Target: HAD family phosphatase, from Eubacteriales (possibly one domain of it): MTQNKYVIFDMDGVLFDTEALTIRIWEQIAEEYSIPHVTEVCHLCVGINAVETERIFEEHYGDRLPIHDIRKEVAHRFRHILQTEGPPPKPYADQILPFLKGKGYLLAVASSTVSHIVHQNLTTVGFIQYFDQIIDGDMVQRSKPYPDIFLKACEALRCTPADAYVIEDSFHGIRAAHAAGTTPLMVPDLFQPNEEIRKLCHAVFSDLGEVQTFFKNM
Starting binder, a minibinder of 89 residues: SKYFSGDDEGYNLTDRQVDIKYRIFNLLLENPKLIIHFLRLLKNQYGYESVDAVREIFDPFIAEFRAAVEAGDEAEARRLTRAFFRALQ

Everything below is computed, not measured: the structures are modelled, and the outcomes come from a model's scoring of each predicted interface.

## I20→Y

What happens when the isoleucine at position 20, in the binder's first helix, becomes a tyrosine?

The mutant ranks far lower in the predictions, so the parent sequence stays as it is. In the parent, the binder's I20 packs against H43, a residue in one of the target's helices. The model finds no dependable placement for Y20, so there is no new contact to compare. A likely reason is that tyrosine, larger and carrying a polar hydroxyl, suits this spot less well than a compact hydrophobic side chain.

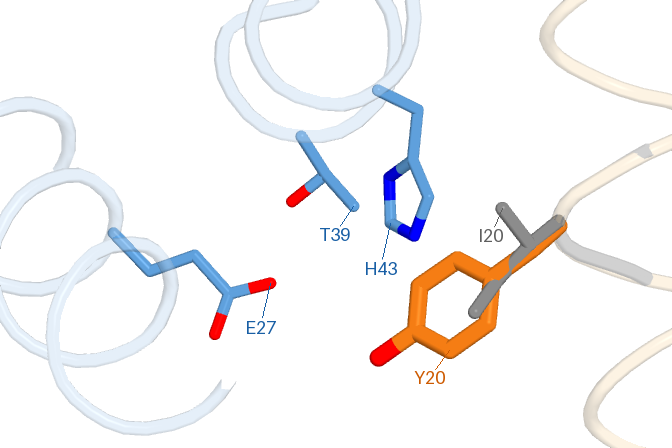
I20→Y, with the variant laid onto the earlier design's pose: old side chain gray, new one orange, and target residues E27, T39 and H43 blue. Only one of the repeated predictions is pictured each time, with dashes for its possible hydrogen bonds; a bond that most other predictions lack is treated as absent in the text.

## Y3→F + H37→F

Can two phenylalanines replace Y3, in a loop near the start of the binder, and H37, in its second helix?

This pair is predicted to be strongly damaging, and neither substitution is kept. In the parent sequence, Y3 packs on the target's F205 and E210, while H37 packs on I56 and E59 and also hydrogen-bonds to E59. Neither new side chain is placed with any confidence. Phenylalanine cannot make the side-chain hydrogen bond that H37 offers E59, which may be part of the cost, but the two changes were made together and the blame cannot be divided here.

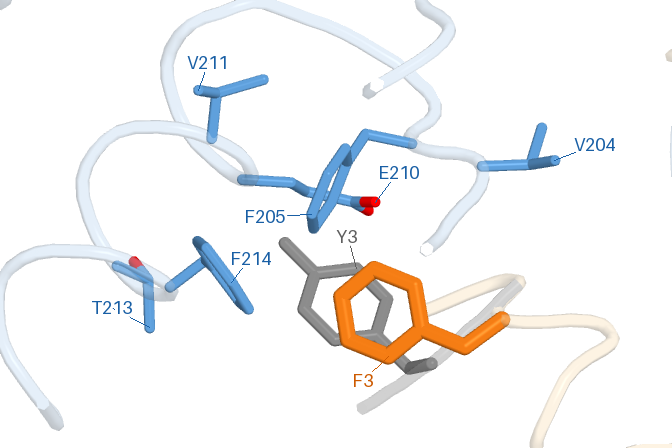
Y3→F, shown with target residues V204, F205, E210, V211, T213 and F214.

## K21→F

What if K21, in the first helix, gives up its charge for an aromatic ring?

Computed binding goes up by a large margin, and F21 joins the parent sequence. K21 had no lasting contact with the target, whereas F21 packs on L190 and F191 in a target loop. The whole pose shifts as well. The binder's R16 gains a salt bridge with D189, the side chain of Q17 hydrogen-bonds to the backbone of D189, and I20 now also packs on L190. In exchange, Y3 loses E210, and K33 loses both its packing on E59 and its hydrogen bond to that residue's backbone. Since this is a single substitution, the gain belongs to it, shift included. The likely reason is that a hydrophobic ring suits a hydrophobic patch better than a charged lysine does.

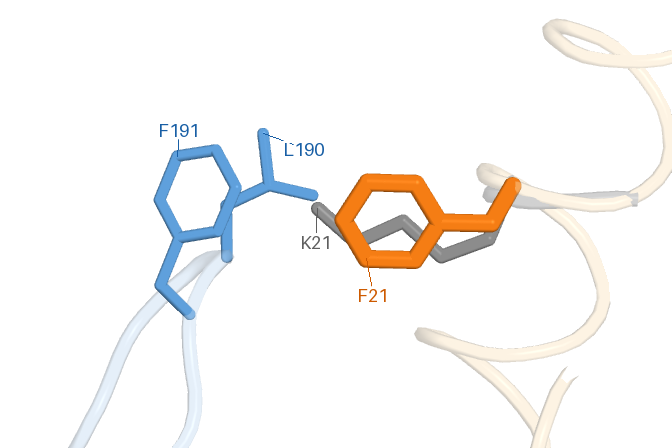
K21→F, with the old binder laid onto the new pose, beside target residues L190 and F191.

## R16→Y + N31→D

With F21 in place, what do a tyrosine at position 16, in the first helix, and an aspartate at position 31, in the loop after it, bring?

The mutant ranks higher, a plain improvement, and both substitutions are carried forward. The two positions change in opposite ways. R16 had its salt bridge with the target's D189, and Y16 has no steady partner. N31 packed on H60, and D31 keeps that packing while adding a hydrogen bond to the same histidine. Nearby, the binder's E30 gains a hydrogen bond to H37 of the target. An acidic side chain is a sensible partner for a histidine, which may help explain the rise, though the pair does not show which change matters.

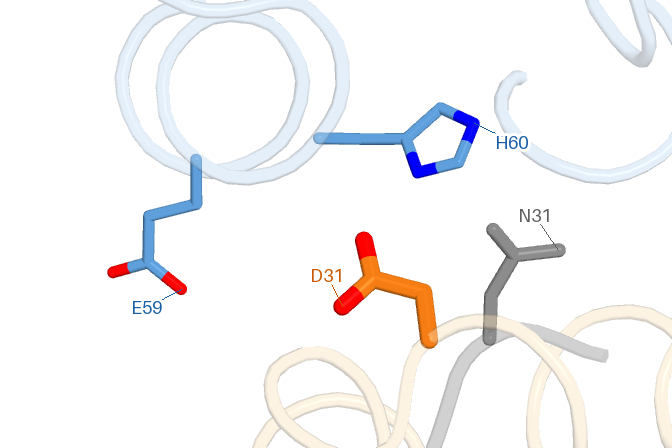
N31→D, shown with target residues E59 and H60.

## R23→Y + Y46→F

Does the binder need the charge of R23, in helix 1, or the hydroxyl of Y46, in helix 2?

Apparently not: the mutant is computed to be level with the parent sequence, which is left unchanged. Y23 loses the salt bridge to the target's E40 but still packs on it. F46 keeps all of Y46's packing, on F171, F191 and N194, and the backbone of Q45 picks up a hydrogen bond to R175. At position 46 the aromatic ring seems to do most of the work, since the contacts survive without the hydroxyl.

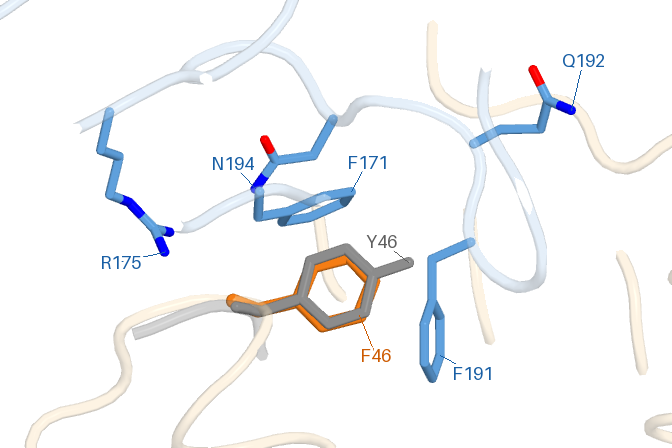
Y46→F, shown with target residues F171, R175, F191, Q192 and N194.

## N26→D + K33→Q

How does the parent sequence respond to an aspartate at position 26, in helix 1, and a glutamine at position 33, early in helix 2?

The change is tolerated, with no real movement in predicted rank, and it is not adopted. Position 26 has no steady target contact before or after. K33 makes only slight contact with the target's E59, while Q33 packs on it and its side chain hydrogen-bonds to the backbone there. The binder's L27 also gains packing on V41. The contacts do not explain why these additions fail to lift the design.

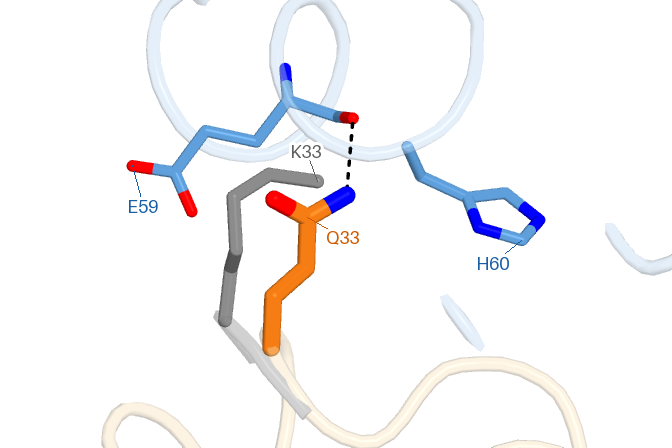
K33→Q, shown with target residues E59 and H60.

## F4→A

What is lost when F4, in the binder's opening loop, is trimmed to alanine?

Very little, by this computation: the mutant ranks about the same, and the parent sequence keeps F4. That is notable, because F4 packs on F205 and F214 of the target and A4 has no steady contact at all. The contact list alone would suggest a cost, and it does not show why none appears.

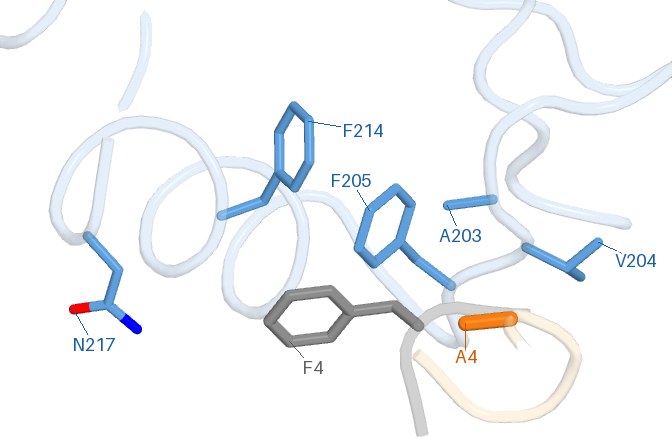
F4→A, shown with target residues A203, V204, F205, F214 and N217.

## L13→R + L27→K

Can charged side chains stand in for two leucines, L13 in a loop and L27 in the first helix?

The combination is computed to be very unfavorable, and both leucines stay. L27 packs on the target's H37 and E40, and K27 holds on to E40 only. L13 lies at the edge of the interface, in slight contact with Q192, and R13 has no steady contact. Elsewhere, Q89 gains packing on N194, but Y3 loses V204 and E30 loses its hydrogen bond to H37. Putting charge where hydrophobic side chains sat is a plausible cause, though the pair leaves open which position suffers more.

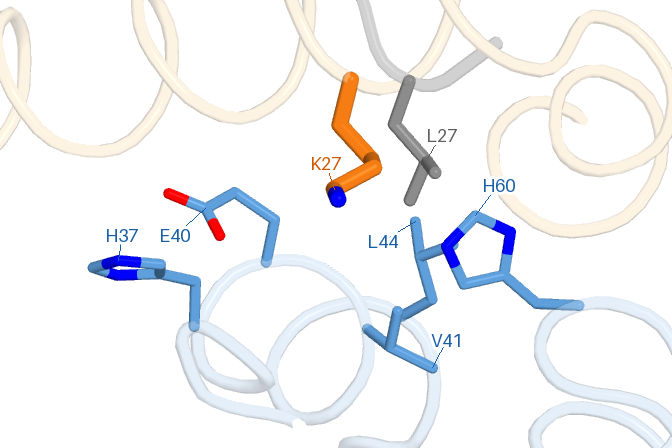
L27→K, shown with target residues H37, E40, V41, L44 and H60.

## K2→P + Y3→F

Is the opening loop sensitive to a proline at position 2 and a phenylalanine at position 3?

The mutant comes out about even with the parent sequence, which does not change. On paper much is given up. K2's side chain hydrogen-bonds to the backbone of the target's K199 and C201 and packs on H202, and P2 has no steady contact. Y3 hydrogen-bonds to R198 and packs on R198 and V204, while F3 packs on E210 instead. These loop contacts may be individually replaceable. The result also makes Y3→F a less likely culprit in the earlier pair with H37→F, although the parent sequence was different then.

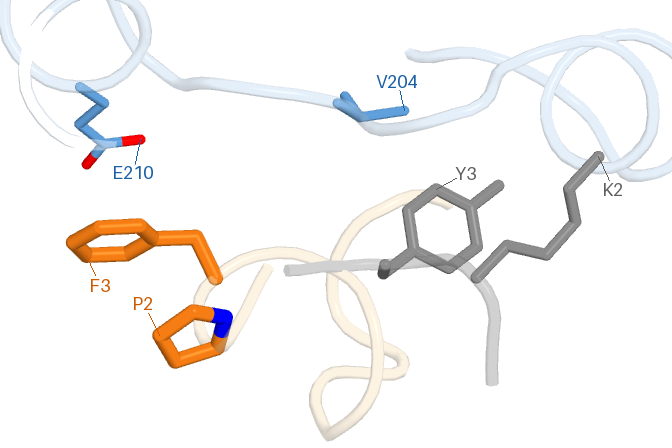
K2→P and Y3→F, with the old binder laid onto the new pose, beside target residues V204 and E210.

## R23→P + E30→T

What if R23, within helix 1, becomes proline, and E30, near the end of that helix, becomes threonine?

Predicted rank hardly moves, and neither substitution is taken up. P23 still packs on the target's E40 but has no salt bridge to it. T30 loses the hydrogen bond that E30 makes to H37, and Y3 no longer packs on V204. Proline usually fits poorly inside a helix, so this tolerance is unexpected, and the contacts do not account for it.

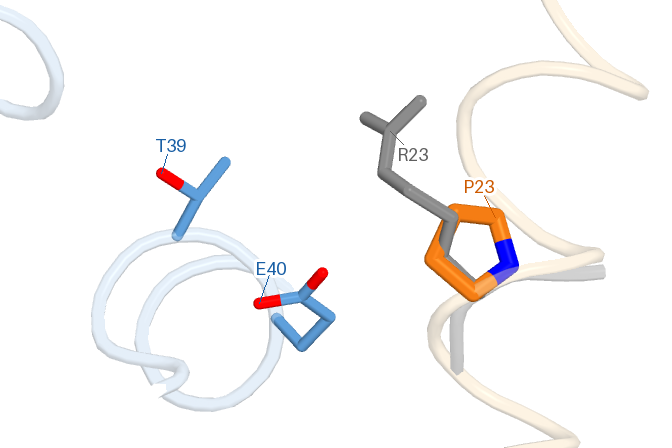
R23→P, shown with target residues T39 and E40.

## F4→W + D31→N

Would a larger aromatic at position 4 help, with position 31 returned to asparagine?

Computed binding goes down, plainly though not drastically, and the parent sequence keeps F4 and D31. W4 moves to different neighbors, packing on R198 and V204 of the target rather than F205 and F214. N31 still packs on H60 but lacks D31's hydrogen bond. Y3 trades V204 for F205, and E30 loses its bond to H37. Losing the acidic partner of H60 may contribute, but the tryptophan changed at the same time, so neither can be singled out.

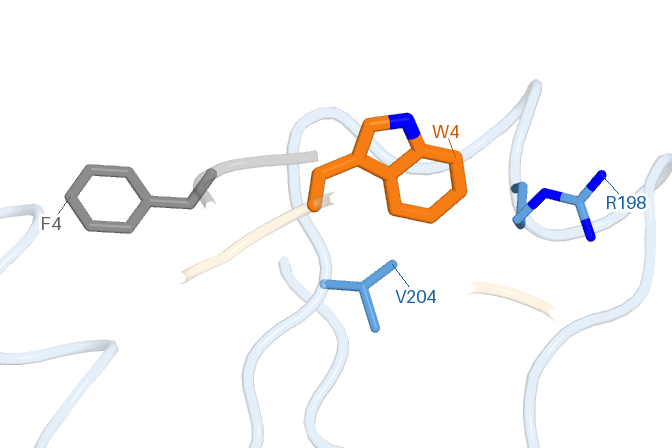
F4→W, with the old binder laid onto the new pose, beside target residues R198 and V204.

## I20→F + F85→L

Can position 20 take an aromatic ring without a hydroxyl, while F85, in helix 4, becomes leucine?

This mutant ranks lower, and the parent sequence holds. F20 packs on the same target residues as I20, H43 and L190. L85, by contrast, loses the packing that F85 has on F191. Y3 swaps V204 for F214, and Q89 gains a backbone-to-backbone hydrogen bond with E195. The lost contact between two aromatic rings is a reasonable suspect, but F85→L was not tried alone, and F20 may carry a cost that its contacts do not show.

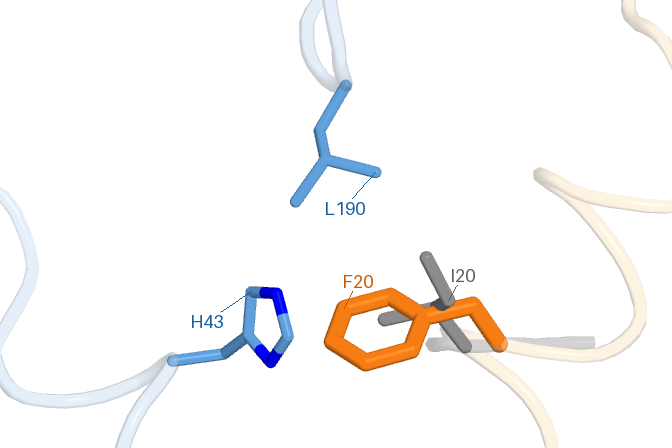
I20→F, shown with target residues H43 and L190.

## L34→K + Q45→Y

What do a lysine at position 34 and a tyrosine at position 45, both in helix 2, do to the design?

Together they are predicted to be severely damaging, and the parent sequence keeps L34 and Q45. L34 packs on L44 and H60 of the target, and Q45 packs on F171 and F191. The model offers no trustworthy position for either replacement. A charged lysine is a poor match for hydrophobic L44, which may be one cause, but the share due to Y45 is unknown.

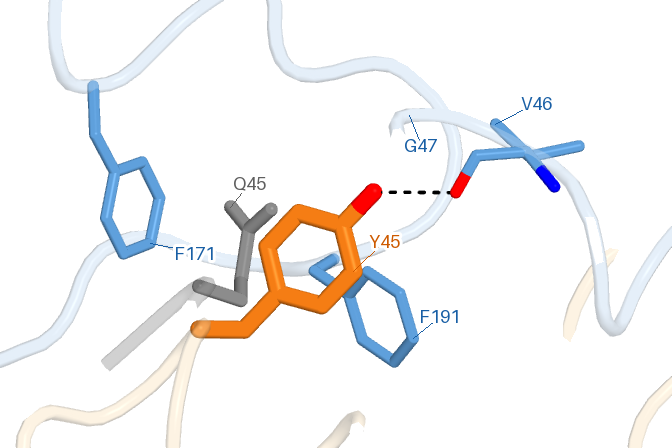
Q45→Y, shown with target residues V46, G47, F171 and F191.

## K33→Q + E56→P

Position 33 becomes glutamine again, this time alongside a proline at position 56 in helix 3; how does the pair fare?

It is predicted to be advantageous, a plain step up, and both substitutions enter the parent sequence. Q33 again packs on the target's E59, and its side chain hydrogen-bonds to the backbone there. Position 56 has no steady target contact before or after. Around them, K2 packs on R198, Y3 hydrogen-bonds to Q192 and F4 packs on T213, while L42 loses F191. Glutamine's polar, uncharged side chain suits the bond at E59, but the same contacts brought no rise alongside N26→D, so the credit remains unassigned.

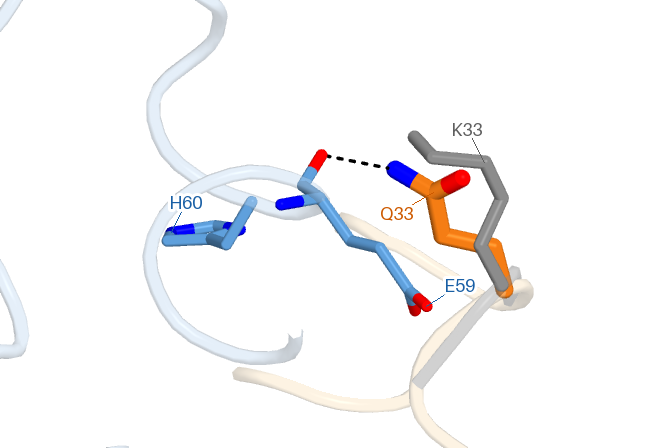
K33→Q, shown with target residues E59 and H60.

## L34→M

Does position 34 accept a different hydrophobic side chain, methionine?

Yes, it is tolerated: the mutant is about equal to the parent sequence, which keeps its leucine. M34 still packs on the target's L44 and H60 and adds E59. Leucine and methionine are both hydrophobic and similar in size, which probably explains the small effect.

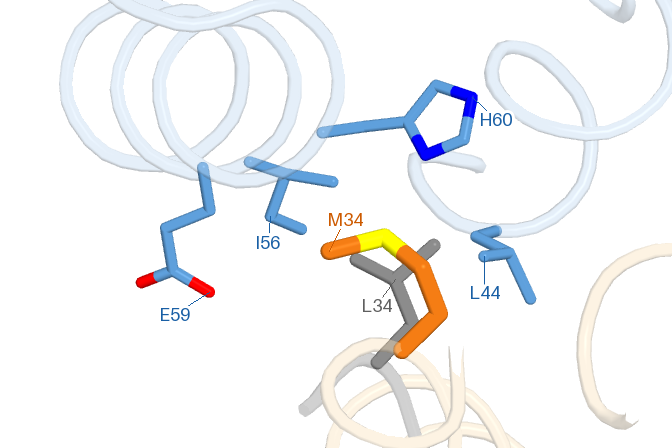
L34→M, shown with target residues L44, I56, E59 and H60.

## The design that stands at the end

Which sequence is the overall best?

It is the starting binder with K21→F, R16→Y, N31→D, K33→Q and E56→P, and it is predicted to rank far higher than the start.

Final binder: SKYFSGDDEGYNLTDYQVDIFYRIFNLLLEDPQLIIHFLRLLKNQYGYESVDAVRPIFDPFIAEFRAAVEAGDEAEARRLTRAFFRALQ

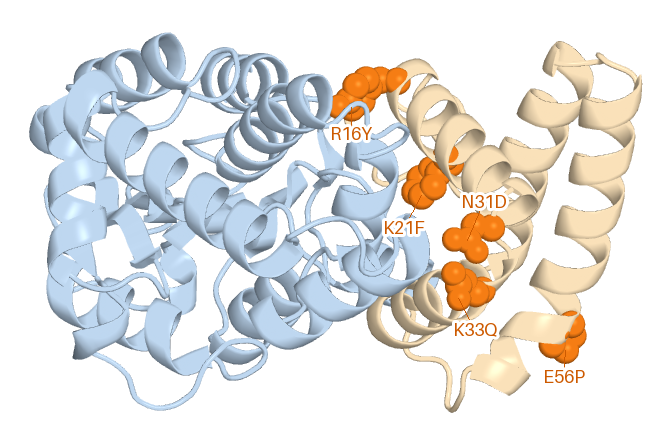
The whole final complex, with the target pale blue, the binder pale orange, and the side chains that differ from the start as orange spheres.

## What this target wants from a binder

Which positions carry the interface, and what should they hold?

The predictions favor, above all, an aromatic side chain at position 21, facing the target's L190 and F191; this is the one gain traced to a single substitution. Around F191, the binder's L41, Q45, Y46 and F85 add further packing. Position 46 appears to need its ring more than its hydroxyl.

Along the target's helices, hydrophobic side chains are favored. I20 and I24 pack on H43, L27 on H37, E40 and H60, and L34 and F38 on L44. Tyrosine at position 20 is computed to be very unfavorable. Lysine at 27 or 34 appears only in pairs that fall sharply, so avoiding charge there is prudent rather than proven. Methionine at 34 is tolerated.

Polar side chains seem to belong where they have a partner: D31 with H60, Q33 with the backbone of E59, and H37 with E59. The evidence for each comes from paired changes and stays tentative.

Other contacts look more expendable. Alanine at position 4 is tolerated, as are the pairs that remove R23's salt bridge or alter positions 2 and 3. One spot remains unexplored: the binder's R40 lies close to the target's R55, a pairing of like charges that no substitution here tests.